The target is the bacterial enzyme 2-amino-4-hydroxy-6-hydroxymethyldihydropteridine pyrophosphokinase.

Target sequence: MNTVIIGVGSNIDAERNVSVAKRMLGEKLRVLGESKFVRTKPIGSREQQDFLNGSLLIETRLGCKQLKTLLKGVEVSLGRGVGEDRYGPRKMDLDILVWNGEIVDPDVYERGFLRRSVIELCPELEKTLKEGRGAV

Starting minibinder: NEEEEEEEQEEEEEAIANSILKQLFKTSPSERDRMIREIERLQREYPDGTPKFREKLQNMLEIFRLQ

This is the structural model for those sequences.
Amino acid sequence: MNTVIIGVGSNIDAERNVSVAKRMLGEKLRVLGESKFVRTKPIGSREQQDFLNGSLLIETRLGCKQLKTLLKGVEVSLGRGVGEDRYGPRKMDLDILVWNGEIVDPDVYERGFLRRSVIELCPELEKTLKEGRGAV
Amino acid sequence: NEEEEEEEQEEEEEAIANSILKQLFKTSPSERDRMIREIERLQREYPDGTPKFREKLQNMLEIFRLQ
């Protein structure tokens, strides 16, 4: 049994797509909790909808490779597979951030909204994340 | 032409993989065995598939088996 934190992000129909993604994931995984979801404006010159970002704490018997494959299935189901491999808008981004208490995506150290969502779901990682930032 | 053949194989493999990925969320538990048999058939039909494709097929097979 594995405990995992999954990052969830969308900037196309974000409220709807996040809601659908949560439902799809809940049908296959045990969702133990979710962080607050926050809106951020796109950075740069493009006029796009705001990103909606948050994280889910889940439990699964799947290994890491199988879970990555399942997450891809959600992304493909919400997106039109071909359009998602271009520079276009992102209907759904799903990333494994923490695996059995270990941070596995370095973006958690670099992006404040990810770091905050991970600490909300797993408070014991706060010390690790502060020490990693201090070291760099 | 070797480049065209490689691109065509990768496109075919990607289309097949995406079709199966979508089925992960559409298949009821009662249809699970049918999907397992379909993936096993694809493994036999593509013995020379790219390593990435063969790994995706195996991962999807294991997901269905755990349902």

All structures and outcomes here are computed rather than measured, with each shift in binding reflecting how a structure prediction model scores that variant's interface.

## Binder position 41

The first variant puts alanine in place of Arg41, in the binder's second helix, and is level by the score with the starting design. Neither side chain makes steady contact with the target. The starting design remains the template, the best design so far, on which each new variant is built.

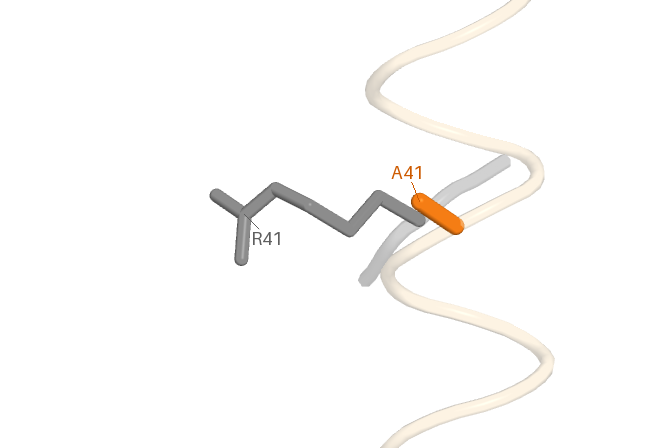
Alanine in place of Arg41, with the old side chain gray and the new one orange; target residues, blue in other close-ups, are too distant to draw. Dashes in these pictures mark polar contacts in a single prediction; only those that persist from model to model count as bonds in the text.

## Binder position 62

With aspartate in place of Glu62, in the third helix, predicted binding is essentially unchanged. The shorter acid still hydrogen-bonds to the target's Gln66 and also rests against it, so either length seems to serve. The template keeps glutamate.

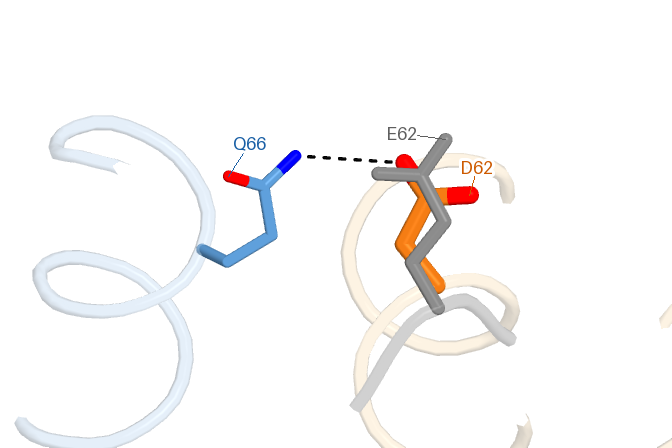
Aspartate in place of Glu62, beside the target's Gln66.

## Binder position 25

Aspartate in place of Phe25 is far inferior by the score. The phenyl ring extends from the first helix onto the target's Met24, Lys28, Leu70, Gly73 and Val74, whereas the variant cannot be placed reliably. Burying a small, charged group in this largely nonpolar patch would probably cost its hydration and return little packing.

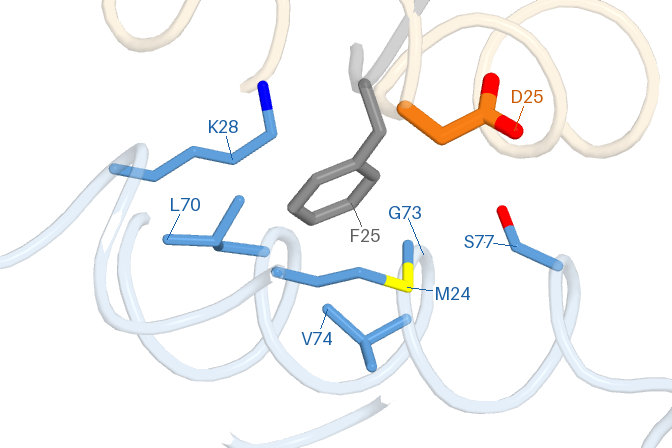
Aspartate in place of Phe25, with the target's Met24, Lys28, Leu70, Gly73 and Val74.

## Binder position 21

A variant with asparagine in place of Leu21 is predicted to bind much more weakly. Leucine lies against the target's Thr69 and Gly73; with asparagine, the model finds no dependable arrangement. Glycine leaves a shallow hollow on the target helix, which a polar amide may cover poorly.

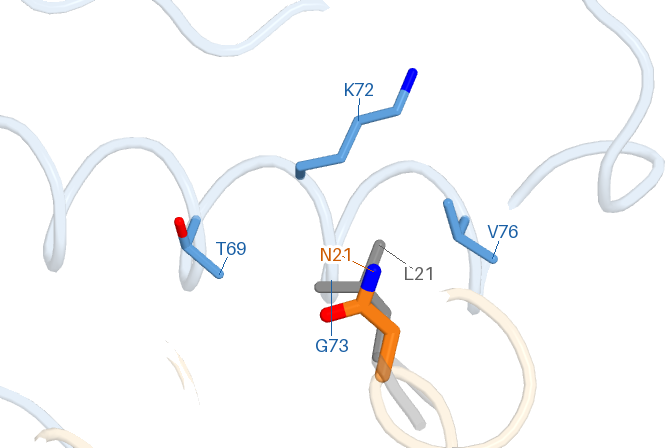
Asparagine in place of Leu21, near the target's Thr69, Lys72, Gly73 and Val76.

## Binder positions 59, 63 and 66

Glutamine in place of Asn59, tyrosine in place of Ile63 and glutamate in place of Leu66 are together far inferior by the score. In the template, Asn59 hydrogen-bonds to the target's Gln66 and Thr69. The binder's Ile63 nestles among the target's Leu62, Gln66, Thr69 and Leu70, while its Leu66 grazes the target's Arg61 and Leu62. The variant's placement is uncertain. Disrupted hydrogen bonds or crowding by tyrosine are plausible, but no change can be singled out.

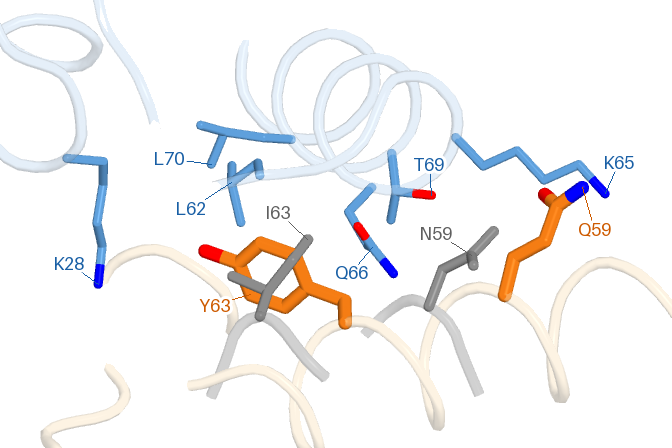
Tyrosine in place of Ile63 and glutamine in place of Asn59, with the target's Leu62, Lys65, Gln66, Thr69 and Leu70.

## Binder position 21 again

Arginine in place of Leu21 is predicted to bind far more weakly. Leucine's fit against the target's Thr69 and Gly73 again gives way to an unreliable pose. Taken with asparagine, this suggests that the site disfavors polar side chains, short or long.

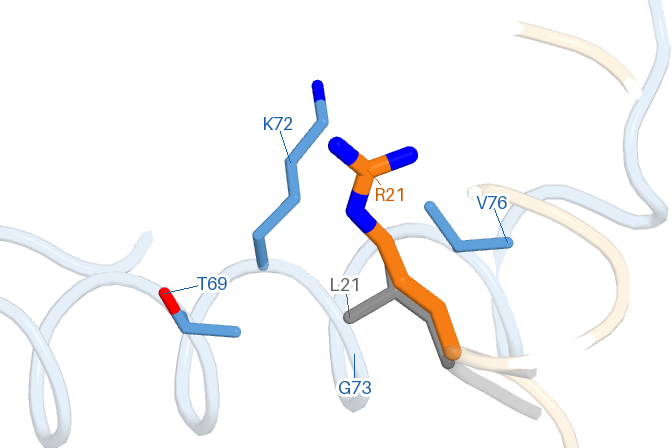
Arginine in place of Leu21, near the target's Thr69, Lys72, Gly73 and Val76.

## Binder positions 21, 63 and 67

This variant combines isoleucine in place of Leu21, glutamine in place of Ile63 and asparagine in place of Gln67, and is markedly inferior by the score. It yields no trustworthy complex. The binder's Gln67 only brushes the target's Lys28, so suspicion falls on the altered shape at position 21 and the added polarity at 63, though neither is isolated.

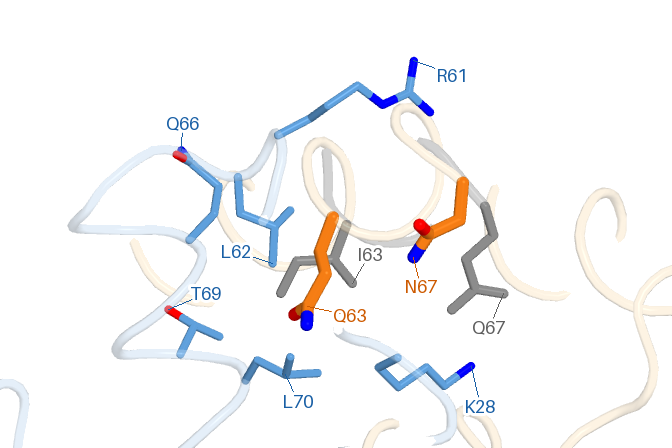
Glutamine in place of Ile63 and asparagine in place of Gln67, overlaid on the template's pose, with the target's Lys28, Leu62, Gln66, Thr69 and Leu70.

## Binder position 62 again

With tryptophan in place of Glu62, the binder is predicted to bind more weakly. The ring leans on the target's Gln66, but the hydrogen bond is gone. Since aspartate preserves both that bond and the score, a polar partner appears to suit this glutamine better than bulk.

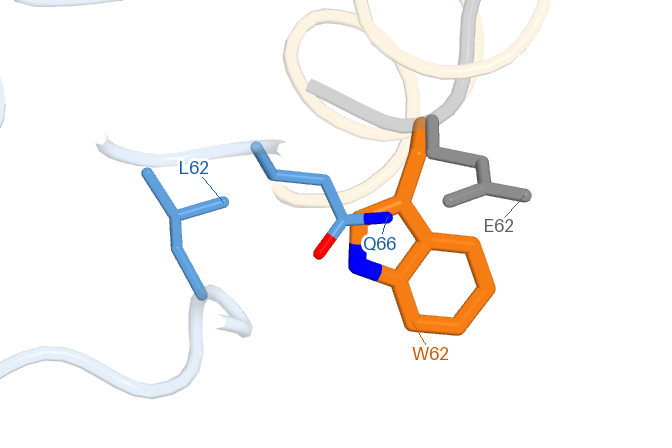
Tryptophan in place of Glu62, with the target's Leu62 and Gln66.

## Binder position 56

Leucine in place of Lys56, in the third helix, is superior by the score and enters the template. Lysine has no stable contact, and leucine only just reaches the target's Thr69. That threonine also gains packing from the binder's Met60 and loses it from the binder's Leu21. The benefit may therefore come from a small resettling of the interface more than from leucine's own contact.

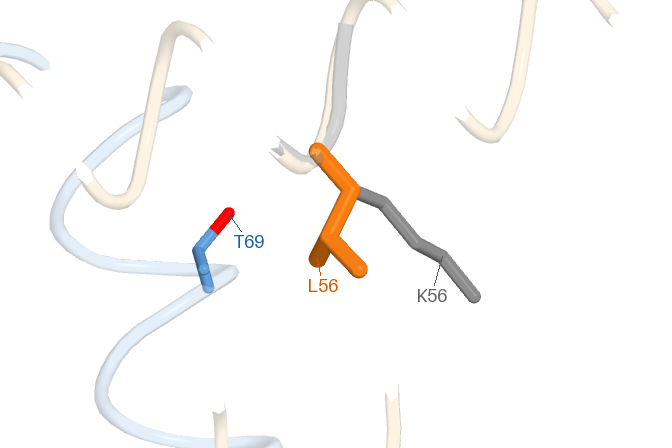
Leucine in place of Lys56, beside the target's Thr69.

## Binder position 22

Isoleucine in place of Lys22 scores on a par with the new template and is not kept. Both side chains lie against the target's Val76, suggesting that lysine's hydrocarbon stem already supplies the nonpolar surface needed.

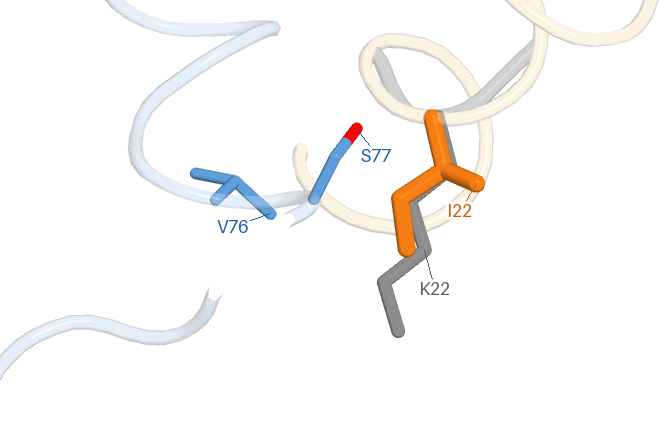
Isoleucine in place of Lys22, with the target's Val76 and Ser77.

## Binder positions 24, 25 and 62

Asparagine in place of Leu24, leucine in place of Phe25 and glutamine in place of Glu62 give a variant predicted to bind much more weakly. Position 24 keeps its backbone hydrogen bond to the target's Lys28 but loses the target's Leu70. Leucine at 25 retains only Gly73 and Val74 of the target patch under the ring, while glutamine preserves the hydrogen bond to the target's Gln66. Thinner hydrophobic packing from the first helix is the likeliest explanation.

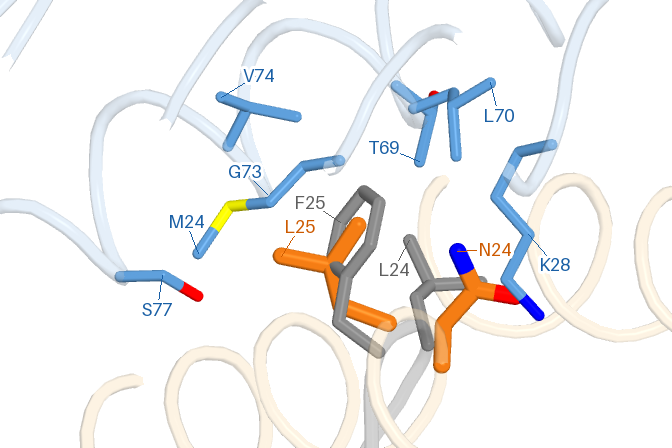
Leucine in place of Phe25 and asparagine in place of Leu24, with the target's Met24, Lys28, Leu70, Gly73 and Val74.

## Binder position 63

By the score, histidine in place of Ile63 is far inferior. Isoleucine fits against the target's Gln66, Thr69 and Leu70, and the variant has no convincing docked position. A flat, polar ring seems a poor substitute for a branched hydrocarbon, consistent with the losses in the combinations carrying tyrosine or glutamine here.

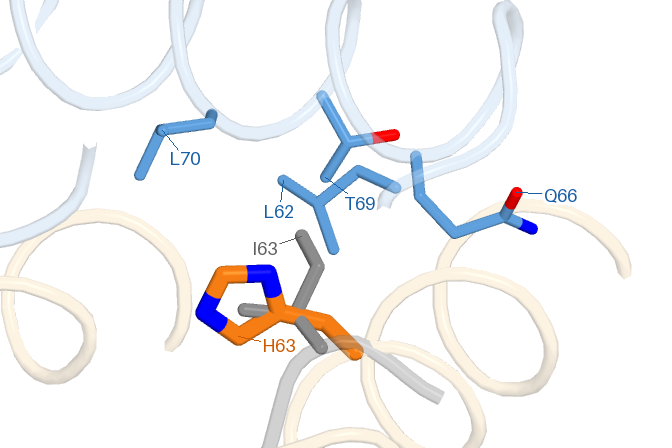
Histidine in place of Ile63, among the target's Leu62, Gln66, Thr69 and Leu70.

## Binder position 66

Isoleucine in place of Leu66 leaves predicted binding about the same. Leucine meets Leu62 in a target loop, and isoleucine also engages the neighboring Arg61. Either aliphatic shape appears acceptable, and leucine stays.

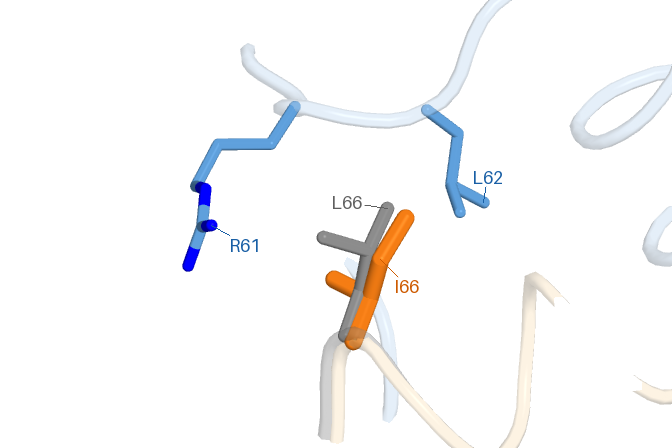
Isoleucine in place of Leu66, with the target's Arg61 and Leu62.

## Binder position 22 again

A variant with leucine in place of Lys22 is comparable to the template by the score. It keeps contact with the target's Val76 and extends to the adjacent Ser77, but the extra reach brings no evident benefit, so lysine remains.

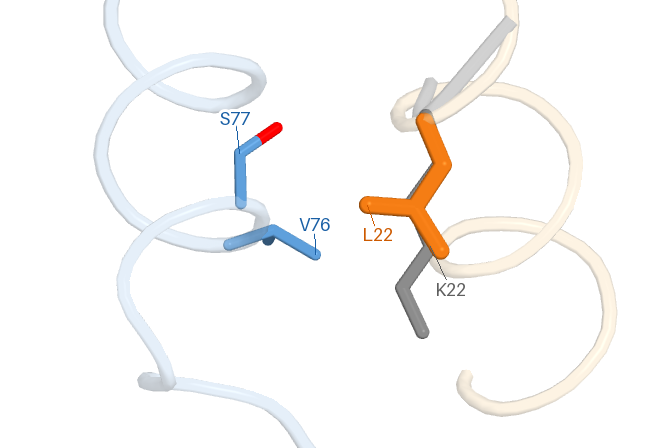
Leucine in place of Lys22, with the target's Val76 and Ser77.

## Binder positions 25, 55 and 62

With leucine in place of Phe25, arginine in place of Glu55 and valine in place of Glu62, the design is predicted to bind more weakly. Leucine covers the target's Met24, Gly73 and Val74 but misses its Lys28 and Leu70. Arginine forfeits the salt bridge to the target's Lys65, and valine touches the target's Gln66 without hydrogen bonding. Any of these losses could contribute, and a new backbone hydrogen bond between the binder's Thr27 and the target's Lys28 apparently does not offset them.

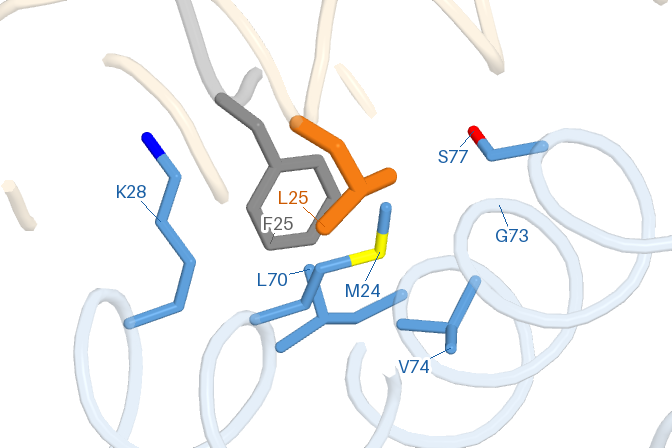
Leucine in place of Phe25, with the target's Met24, Lys28, Leu70, Gly73 and Val74.

## Binder position 24

Arginine in place of Leu24 is greatly inferior by the score. Leucine covers the target's Leu70 and makes a backbone hydrogen bond to its Lys28, whereas arginine merely skims the target's Glu27 and Lys28. The binder's Phe25 also loses contact with the target's Gly73, so leucine may help seat its aromatic neighbor.

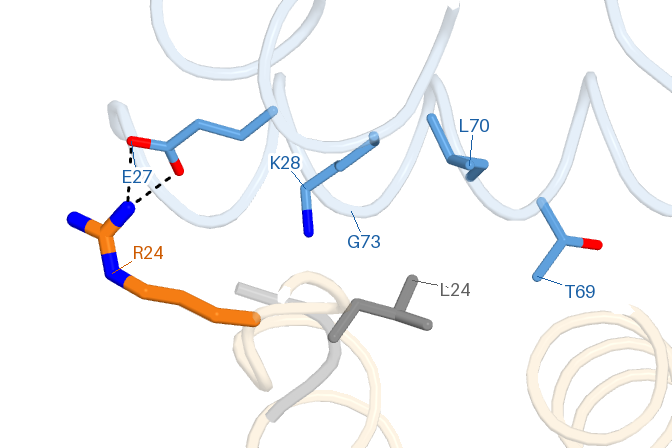
Arginine in place of Leu24, with the target's Glu27, Lys28, Leu70 and Gly73.

## Binder position 28

The variant with proline in place of Ser28 is predicted to bind more tightly and becomes the template. Neither residue has a persistent target contact, so contacts do not explain the gain. Proline might stiffen the loop following the first helix and steady the binder's nearby Leu24 and Phe25.

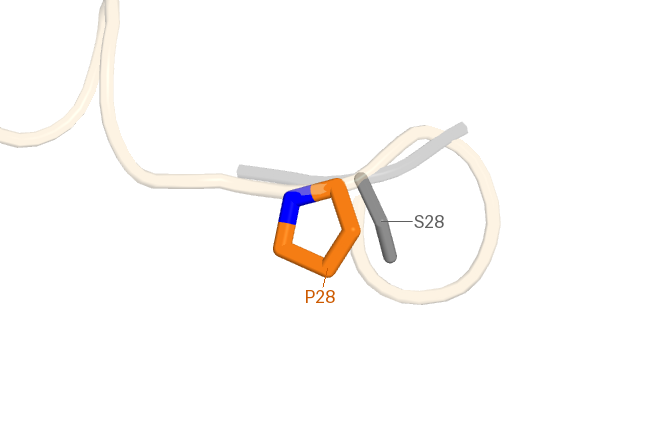
Proline in place of Ser28, with no target residue near enough to draw.

## Binder positions 19, 48 and 60

Glutamate in place of Ser19, asparagine in place of Asp48 and valine in place of Met60 are jointly superior by the score, and all are carried forward. Position 19, in the first helix, and position 48, in a loop, have no lasting target contact before or after. Valine touches the target's Thr69 more lightly than methionine does. These contacts offer no clear explanation, and the credit cannot be divided.

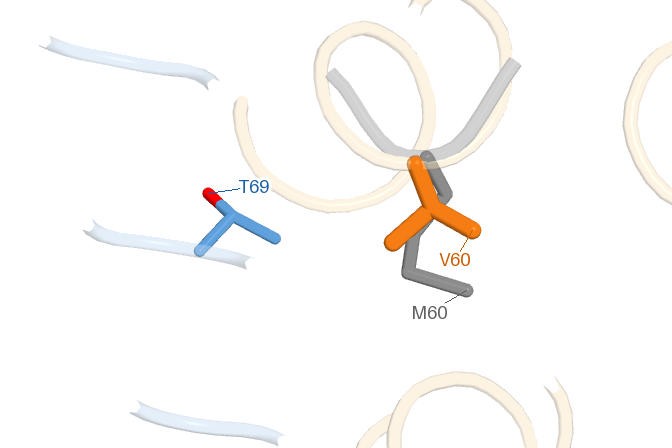
Valine in place of Met60, beside the target's Thr69.

## Binder position 52

Methionine in place of Lys52 makes no appreciable difference to the score. Neither residue engages the target steadily from this part of the third helix, and the template stands.

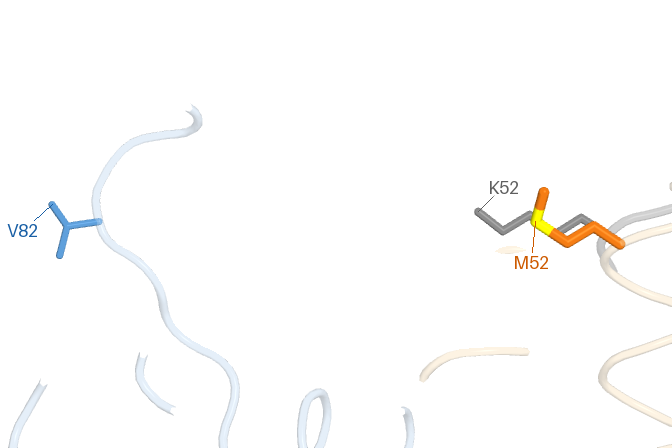
Methionine in place of Lys52, with the target's Val82.

## The resulting design

The best design carries glutamate in place of Ser19, proline in place of Ser28, asparagine in place of Asp48, leucine in place of Lys56 and valine in place of Met60. It is far superior to the start by the score, and its interface is modelled with confidence.

Final sequence: NEEEEEEEQEEEEEAIANEILKQLFKTPPSERDRMIREIERLQREYPNGTPKFRELLQNVLEIFRLQ

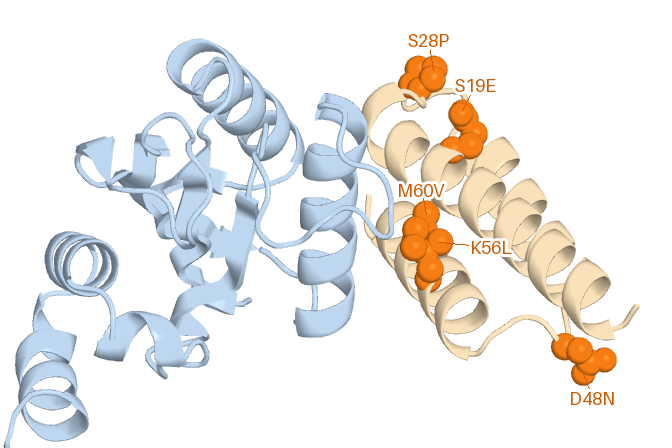
The whole final complex, with the target pale blue, the binder pale orange and side chains that differ from the start as orange spheres.

## What the target wants

The predictions favor a hydrophobic binder face over the target's Thr69, Leu70, Gly73 and Val74. It is built from phenylalanine at binder position 25, leucines at 21 and 24, and isoleucine at 63. Every variant with a polar or charged residue at one of these positions scores far worse.

Around this core, the modelled binder uses Asn59 to hydrogen-bond with the target's Gln66 and Thr69, and Glu55 to pair with the target's Lys65, though neither is tested alone. Binder position 62 favors an acid over tryptophan, although it is not among the final design's steady contacts. Position 22 accepts lysine, leucine or isoleucine, and 66 accepts either of the latter two.

The predicted gains come from positions with little or no target contact. The predictions thus favor refining the binder's edges and loops while avoiding charge, polarity or reduced packing in the central hydrophobic patch.